How do you grip a protein surface that is part grease and part charge? This site set exposed aromatic and aliphatic side chains among acids and arginines, and covering a charge costs it its water unless a partner is supplied. The target was a BrnT family toxin from an Anaerolineales bacterium, and the binder was an antibody Fv. Every structure and binding effect you will meet here was a computational prediction, with nothing measured.

The target sequence: MEFEWDEQKAQGNILKHRIHFRQVIPAFFDPFRLEYADPEQSEERIRLIGQVQGRIVFVVYTWRGDAVRIISARKATKDEREKYNAG

The starting heavy and light chains: VH: QVQLVQSGAEVKKPGASVKVSCKASGYLFLVRLIHWVRQAPGQGLEWMGRIIVVVGITKYAPRLQDRVTMTRDTSTSTVYMELSSLRSEDTAVYYCASSWEGEYYWGQGTTVTVSS VL: DVVMTQSPLSLPVTLGQPASISCKSSQSLVDSNGRNYLNWFQQRPGQSPRRLIYQASIRVPGVPDRFSGSGSGTDFTLKISRVEAEDVGVYYCLQDFYDPKLFGQGTRLEIK

The two are predicted to dock like this:
């Protein structure tokens, strides 16, 4: 599975959320991750709630060709962690 | 290894519908996108659309958008492509395909013949 | 829609000789990061297609190094440095930058 992103957005994500997009790649392989459509922004965008080394992250991504294009990444909110834990 | 197994050949009359299945096995949690591609006899490849398996989001080729529907059943790791209002021009081999680590894994193909 | 044009459509080649296939897009396939969304597929007789090259020039693991891709923007080339008997088949380019995804018409490679 290939990952890509806009480098300027990745730098902005570090400044805003203190997370580099590369750091959330393991969440895409979390067997307990939740994924669902992002109806408020675009039907082509997908929201992912997954775990990286005990931390729950929230990731927005899309498909570009065969690659996963990461759009934003942050720590999960309380409600998002509750969704993750409820299954 | 990812393996895609499609349903068997079908013969249809004009105006009917066909529904082809594509079951993923192997590393099922890694199968994310399923493309459908068809090939009429002696012709090239035509992309029909794709489905994002876990969320069911589809995108269709504009030429086929009015007649094609792609769905999935995550409990059986199966996707479906249904083509309605069949015409003789829809006679083709229908493939499902998924990418994994830079490679494309293709189903064995399903022959659909539309004749009166 | 984007138009993909391959040439030649038929390519007879002597074993051991080089082969070159052109694919042209009516619109640029390069993004702001310099990635070219152009793929090359091979379909051997009676088989499903397989991908040889992605992002215009990156060889899929396991594809022989006699296959190479080049080009950017609108003009792309697949080269086979020395054609072998197993290379017989039809070669397709595919753009996956715009919707719909579009294949070229195909190039039939045959041994003379």
């Amino acid at each position: 599975m290939e990952f890509e992103w806009d480098e300027q957005k990745a730098q902005g994500n570090i400044l805003k959320h203190r997370i580099h997009f590369r750091q959330v790649i393991p969440a895409f392989f979390d067997p307990f991750r939740l994924e669902y459509a992002d109806p408020e922004q675009s039907e082509e965008r997908i929201r992912l709630i997954g775990q990286v080394q005990g931390r729950i992250v929230f990731v927005v991504y899309t498909w570009r060709g065969d690659a996963v294009r990461i759009i934003s990444a942050r720590k999960a909110t309380k409600d998002e962690r509750e969704k993750y834990n409820a299954g | 290894q990812v393996q895609l197994v499609q349903s068997g050949a079908e013969v249809k009359k004009p105006g009917a519908s066909v529904k082809v299945s594509c079951k993923a096995s192997g590393y099922l949690f890694l199968v994310r996108l399923i493309h459908w591609v068809r090939q009429a006899p002696g012709q090239g490849l035509e992309w029909m659309g794709r489905i994002i398996v876990v969320v069911g989001i589809t995108k269709y080729a504009p030429r086929l958008q009015d007649r094609v529907t792609m769905t999935r059943d995550t409990s059986t790791s199966t996707v479906y492509m249904e083509l309605s209002s069949l015409r003789s021009e829809d006679t083709a081999v229908y493939y499902c395909a998924s990418s994994w680590e830079g490679e494309y894994y293709w189903g064995q193909g399903t022959t659909v013949t539309v004749s009166s | 829609d984007v138009v993909m044009t391959q040439s030649p459509l038929s390519l007879p080649v002597t074993l051991g000789q080089p082969a070159s296939i052109s694919c042209k897009s009516s619109q640029s396939l390069v993004d702001s990061n310099g990635r070219n969304y152009l793929n090359w597929f091979q379909q051997r007789p009676g088989q499903s297609p397989r991908r040889l090259i992605y992002q215009a020039s990156i060889r899929v693991p396991g594809v022989p190094d006699r296959f190479s891709g080049s080009g950017s923007g609108t003009d792309f080339t697949l080269k086979i440095s020395r054609v072998e008997a197993e290379d017989v088949g039809v070669y397709y380019c595919l753009q996956d930058f715009y919707d719909p995804k579009l294949f070229g018409q195909g190039t039939r490679l045959e041994i003379k």

Numbering ran sequentially along each chain, not by an antibody convention. At the outset, the heavy chain covered target F29, I46 and W63, while the light chain faced target E2 and E4. Both reached target D66. Each candidate was built on the best design so far, the baseline.

We began with heavy I52L and I57T, and in silico, affinity declined relative to the baseline. In CDR-H2, heavy I52 had rested against target I46 and W63, and heavy I57 against target A37 and E43. The candidate could not be placed reliably, so there were no new contacts to explain the loss.

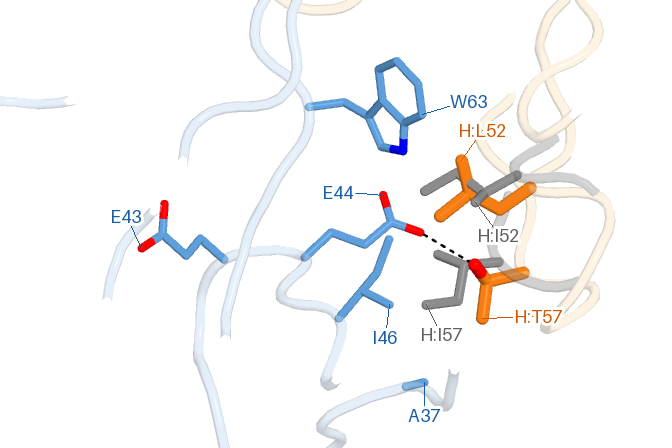
Heavy I52L and I57T near target A37, E43, E44, I46 and W63, with old side chains gray, new ones orange and target residues blue. These views use one predicted model apiece and draw its polar contacts as dashes; only those that persist from model to model count as bonds in the text.

The candidate with heavy V55M and light R35H was predicted to perform far worse than the baseline. Heavy V55 had nestled against target E35, Y36 and I46, and light R35, in CDR-L1, had formed a salt bridge with target E4. Again the pose was uncertain. Methionine may have been too long, or a mostly neutral histidine a poor partner for glutamate.

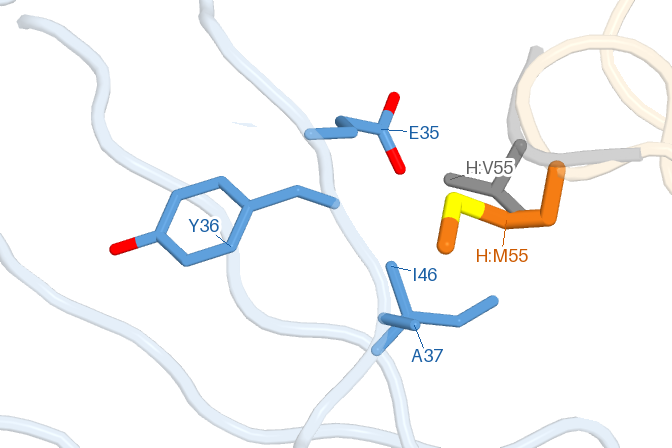
Heavy V55M beside target E35, Y36, A37 and I46.

After light K101R, computed affinity stood level with the baseline. The CDR-L3 lysine had made no lasting contact, whereas arginine hydrogen-bonded to the backbone of target G65 and formed a salt bridge with target D66. Why no gain? Perhaps because that aspartate already had partners in light R51 and heavy Y104. The lysine stayed.

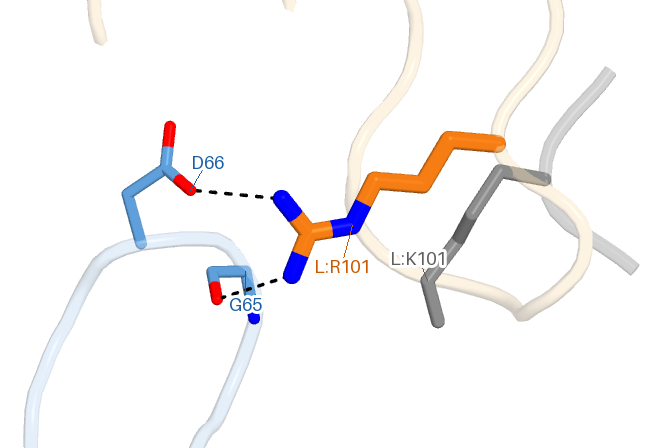
Light K101R beside target G65 and D66.

The model suggested that heavy V54S and I57L left affinity higher than before. Valine had merely leaned on target E35; serine kept the contact and added a hydrogen bond, a natural match for a carboxylate. Leucine still lay against target A37, but exchanged target E43 for E44. CDR-H1 contacts shifted too: heavy L28 met target F29 and heavy V31 met target M1, while heavy R32 lost its bond to the backbone of target F28. Both replacements entered the baseline.

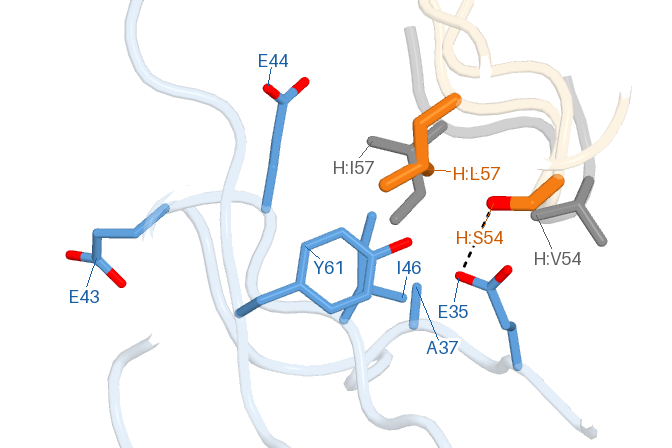
Heavy V54S and I57L among target E35, A37, E43, E44, I46 and Y61.

Judged against that baseline, heavy L57T conferred no real change in predicted binding. Threonine traded leucine's contacts with target A37 and E44 for a hydrogen bond to the glutamate, apparently an even exchange. Leucine stayed. This tolerance for threonine hinted that heavy I52L had caused the earlier loss, although the background differed.

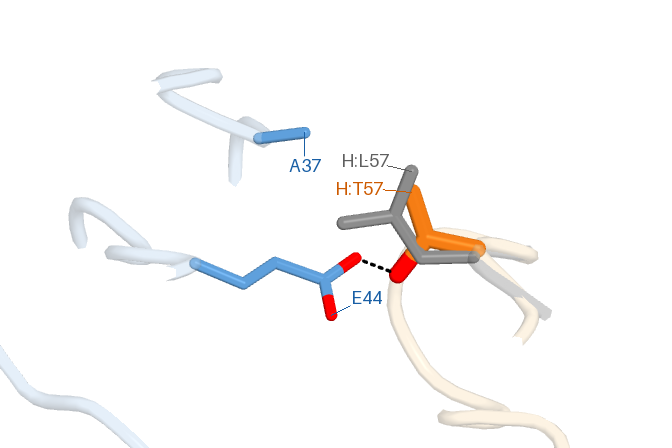
Heavy L57T beside target A37 and E44.

With light N33D, affinity in silico improved over the baseline. The asparagine had by then been only grazing target W5, D6 and R69. Aspartate, nearly the same shape but charged, formed a salt bridge with target R69, and neighboring light D31 gained one too. Since this replacement came alone, it made a good case for charge pairing here, and it was carried forward.

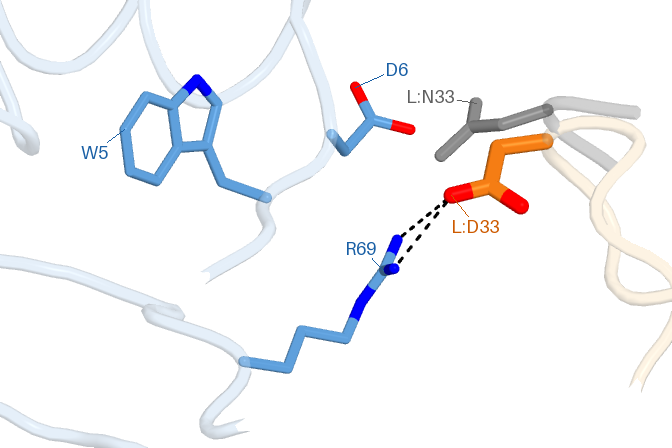
Light N33D beside target W5, D6 and R69.

The candidate carrying heavy R32L and light Y98H was predicted to perform better than the baseline. The arginine had been just brushing target M1 and W63, and leucine only brushed the tryptophan. Neither residue at light 98 held a steady contact. Heavy V31 gained contact with target F29, while heavy L57 lost target A37. Removing a poorly paired charge from a greasy patch may have helped, but the contacts offered little explanation. Both replacements were kept.

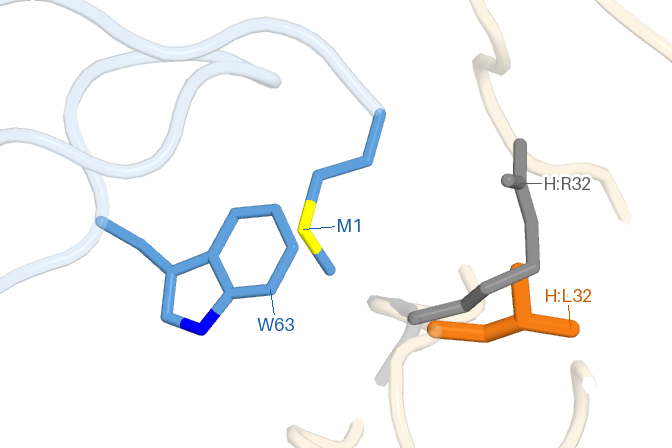
Heavy R32L near target M1 and W63.

After heavy L33V and R50K, computed affinity stood far below the baseline. Valine still touched target W63, as leucine had, but lysine hardly reached target E44, which arginine had held in a salt bridge. Hydrogen bonds from heavy H35 to target D66 and from the heavy G102 backbone to target E2 also vanished. Both replacements looked conservative, yet their shorter reach may have unsettled a wider region.

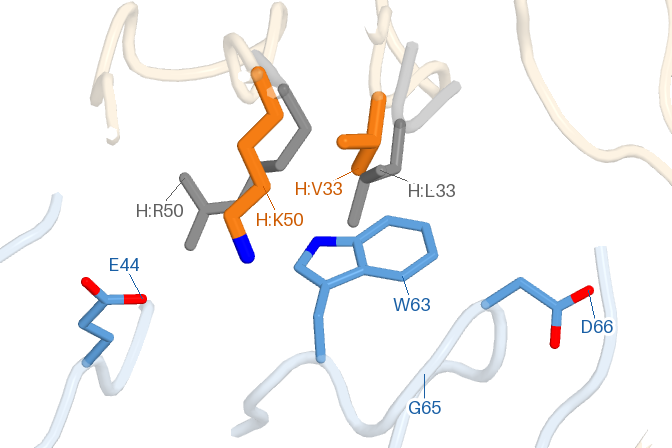
Heavy L33V and R50K near target E44, W63, G65 and D66.

The model suggested that heavy L57Y and G102K left affinity lower than before. Tyrosine lay against target A37 instead of E44. Lysine, in CDR-H3, kept glycine's backbone hydrogen bond to target E2 and leaned on that residue, without forming a salt bridge. Heavy V31 lost target F29. The added bulk at either position could have been responsible.

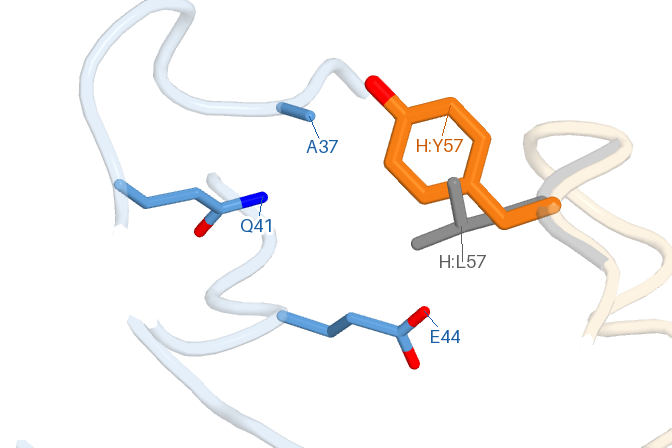
Heavy L57Y near target A37, Q41 and E44.

Heavy L57E, judged against the baseline, conferred diminished predicted binding. Glutamate gave up leucine's contact with target E44 and only skimmed target A37. With target E43 and E44 nearby, repulsion between acids was the likely reason.

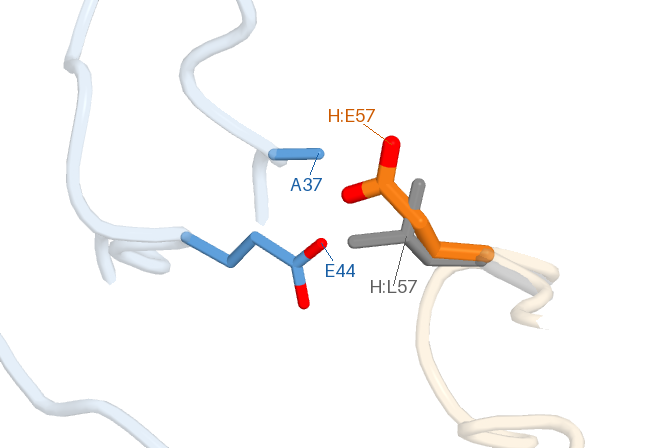
Heavy L57E beside target A37 and E44.

With heavy L32V and Y104F, affinity in silico declined relative to the baseline. Valine, like leucine, made only glancing contact with target W63. The clearer change was in CDR-H3, where tyrosine had hydrogen-bonded to target D66 and phenylalanine scarcely met it. The missing hydroxyl was the plausible cost, though it was not tested alone.

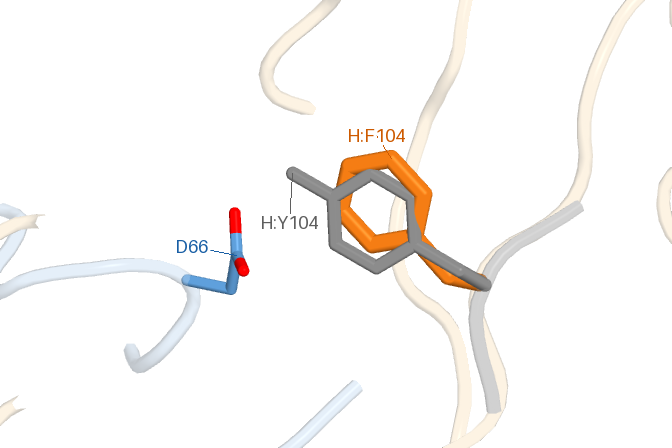
Heavy Y104F beside target D66.

The candidate with heavy L32W and light R35I was predicted to perform worse than the baseline. Tryptophan, for all its size, got no better hold on target W63 than leucine. Isoleucine surrendered arginine's salt bridge and close contact with target E4. It also removed a positive charge near target R69, but any relief there seemed insufficient.

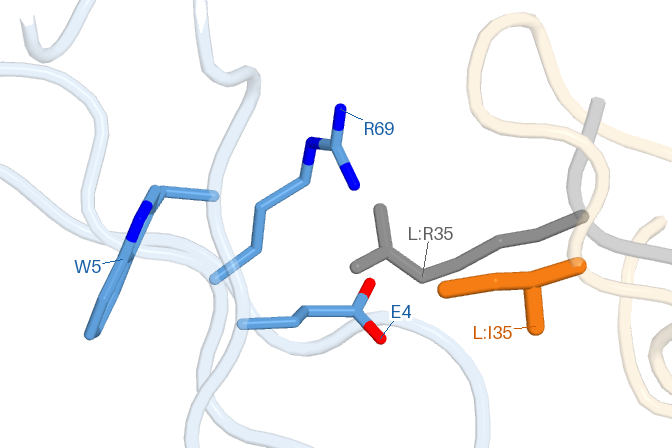
Light R35I near target E4, W5 and R69.

After heavy Y104I and light D33A, computed affinity stood far below the baseline. Isoleucine lost tyrosine's hydrogen bond to target D66, alanine lost aspartate's salt bridge with target R69, and light D31 let go of target R64. New heavy-chain contacts with target F29, E35 and A37 evidently could not make up for depriving those charges of partners.

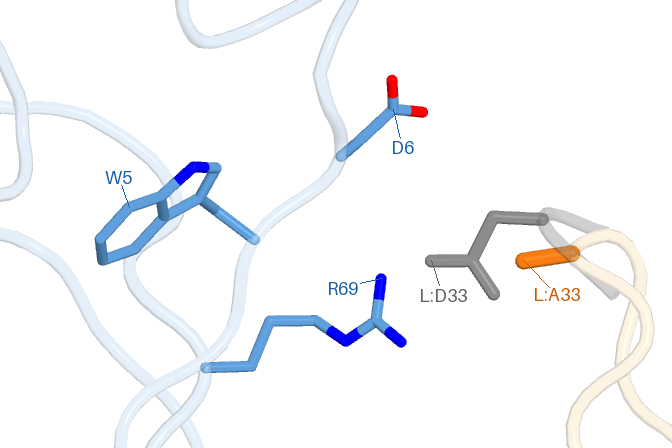
Light D33A near target W5, D6 and R69.

The model suggested that heavy L30W and light D96S left affinity higher than before. Leucine had offered a backbone hydrogen bond to target R33. Tryptophan spread across target F29, P31 and R33 and hydrogen-bonded to the backbone of target F28, as suits a broad ring with its own donor. In CDR-L3, serine loosened the contact with target G65 but removed a negative charge beside target D66. Either change could have helped, and both joined the baseline.

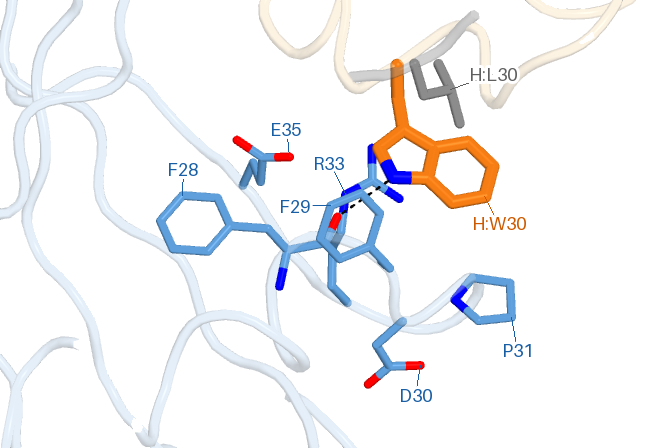
Heavy L30W among target F28, F29, D30, P31, R33 and E35.

Judged against this baseline, heavy L57I conferred essentially no change in predicted binding. Leucine had been touching target A37 and E44, while isoleucine only grazed the alanine, so those contacts seemed to matter little. Leucine stayed. In hindsight, this pointed to heavy V54S as the likelier source of their shared gain.

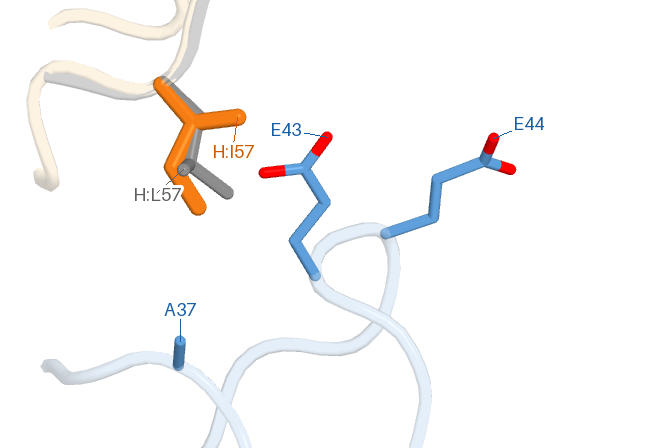
Heavy L57I near target A37, E43 and E44.

The best design overall therefore carried heavy L30W, R32L, V54S and I57L, with light N33D, D96S and Y98H. It was predicted to bind far better than the start, with a confidently modelled interface.

Its sequences: VH: QVQLVQSGAEVKKPGASVKVSCKASGYLFWVLLIHWVRQAPGQGLEWMGRIIVSVGLTKYAPRLQDRVTMTRDTSTSTVYMELSSLRSEDTAVYYCASSWEGEYYWGQGTTVTVSS VL: DVVMTQSPLSLPVTLGQPASISCKSSQSLVDSDGRNYLNWFQQRPGQSPRRLIYQASIRVPGVPDRFSGSGSGTDFTLKISRVEAEDVGVYYCLQSFHDPKLFGQGTRLEIK

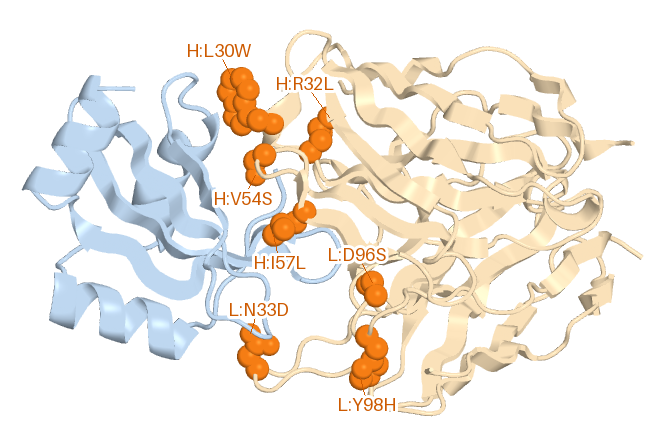
The whole final complex, with the target pale blue, the binder pale orange and side chains that differ from the start as orange spheres.

So what did this target want? On its greasy side, the predictions favored tryptophan at heavy 30 over target F29 and P31, and retained aliphatic residues at heavy 33, 52 and 55 against target W63 and I46. They favored a small hydroxyl at heavy 54 for target E35 and Y61, and accepted leucine, isoleucine or threonine at heavy 57.

Among the charges, they favored specific partners: arginine at heavy 50 for target E44, arginine at light 35 for target E4, tyrosine at heavy 104 for target D66, and aspartates at light 31 and 33 for target R64 and R69. The cleanest evidence was for light D33, since most other preferences came from paired replacements. The predictions argued against stripping or shortening those partners, and against placing an acid beside the target's acids, as at heavy 57 and possibly light 96. Nor did they reward extra bonds for their own sake, as another salt bridge to the already well-attended target D66 showed.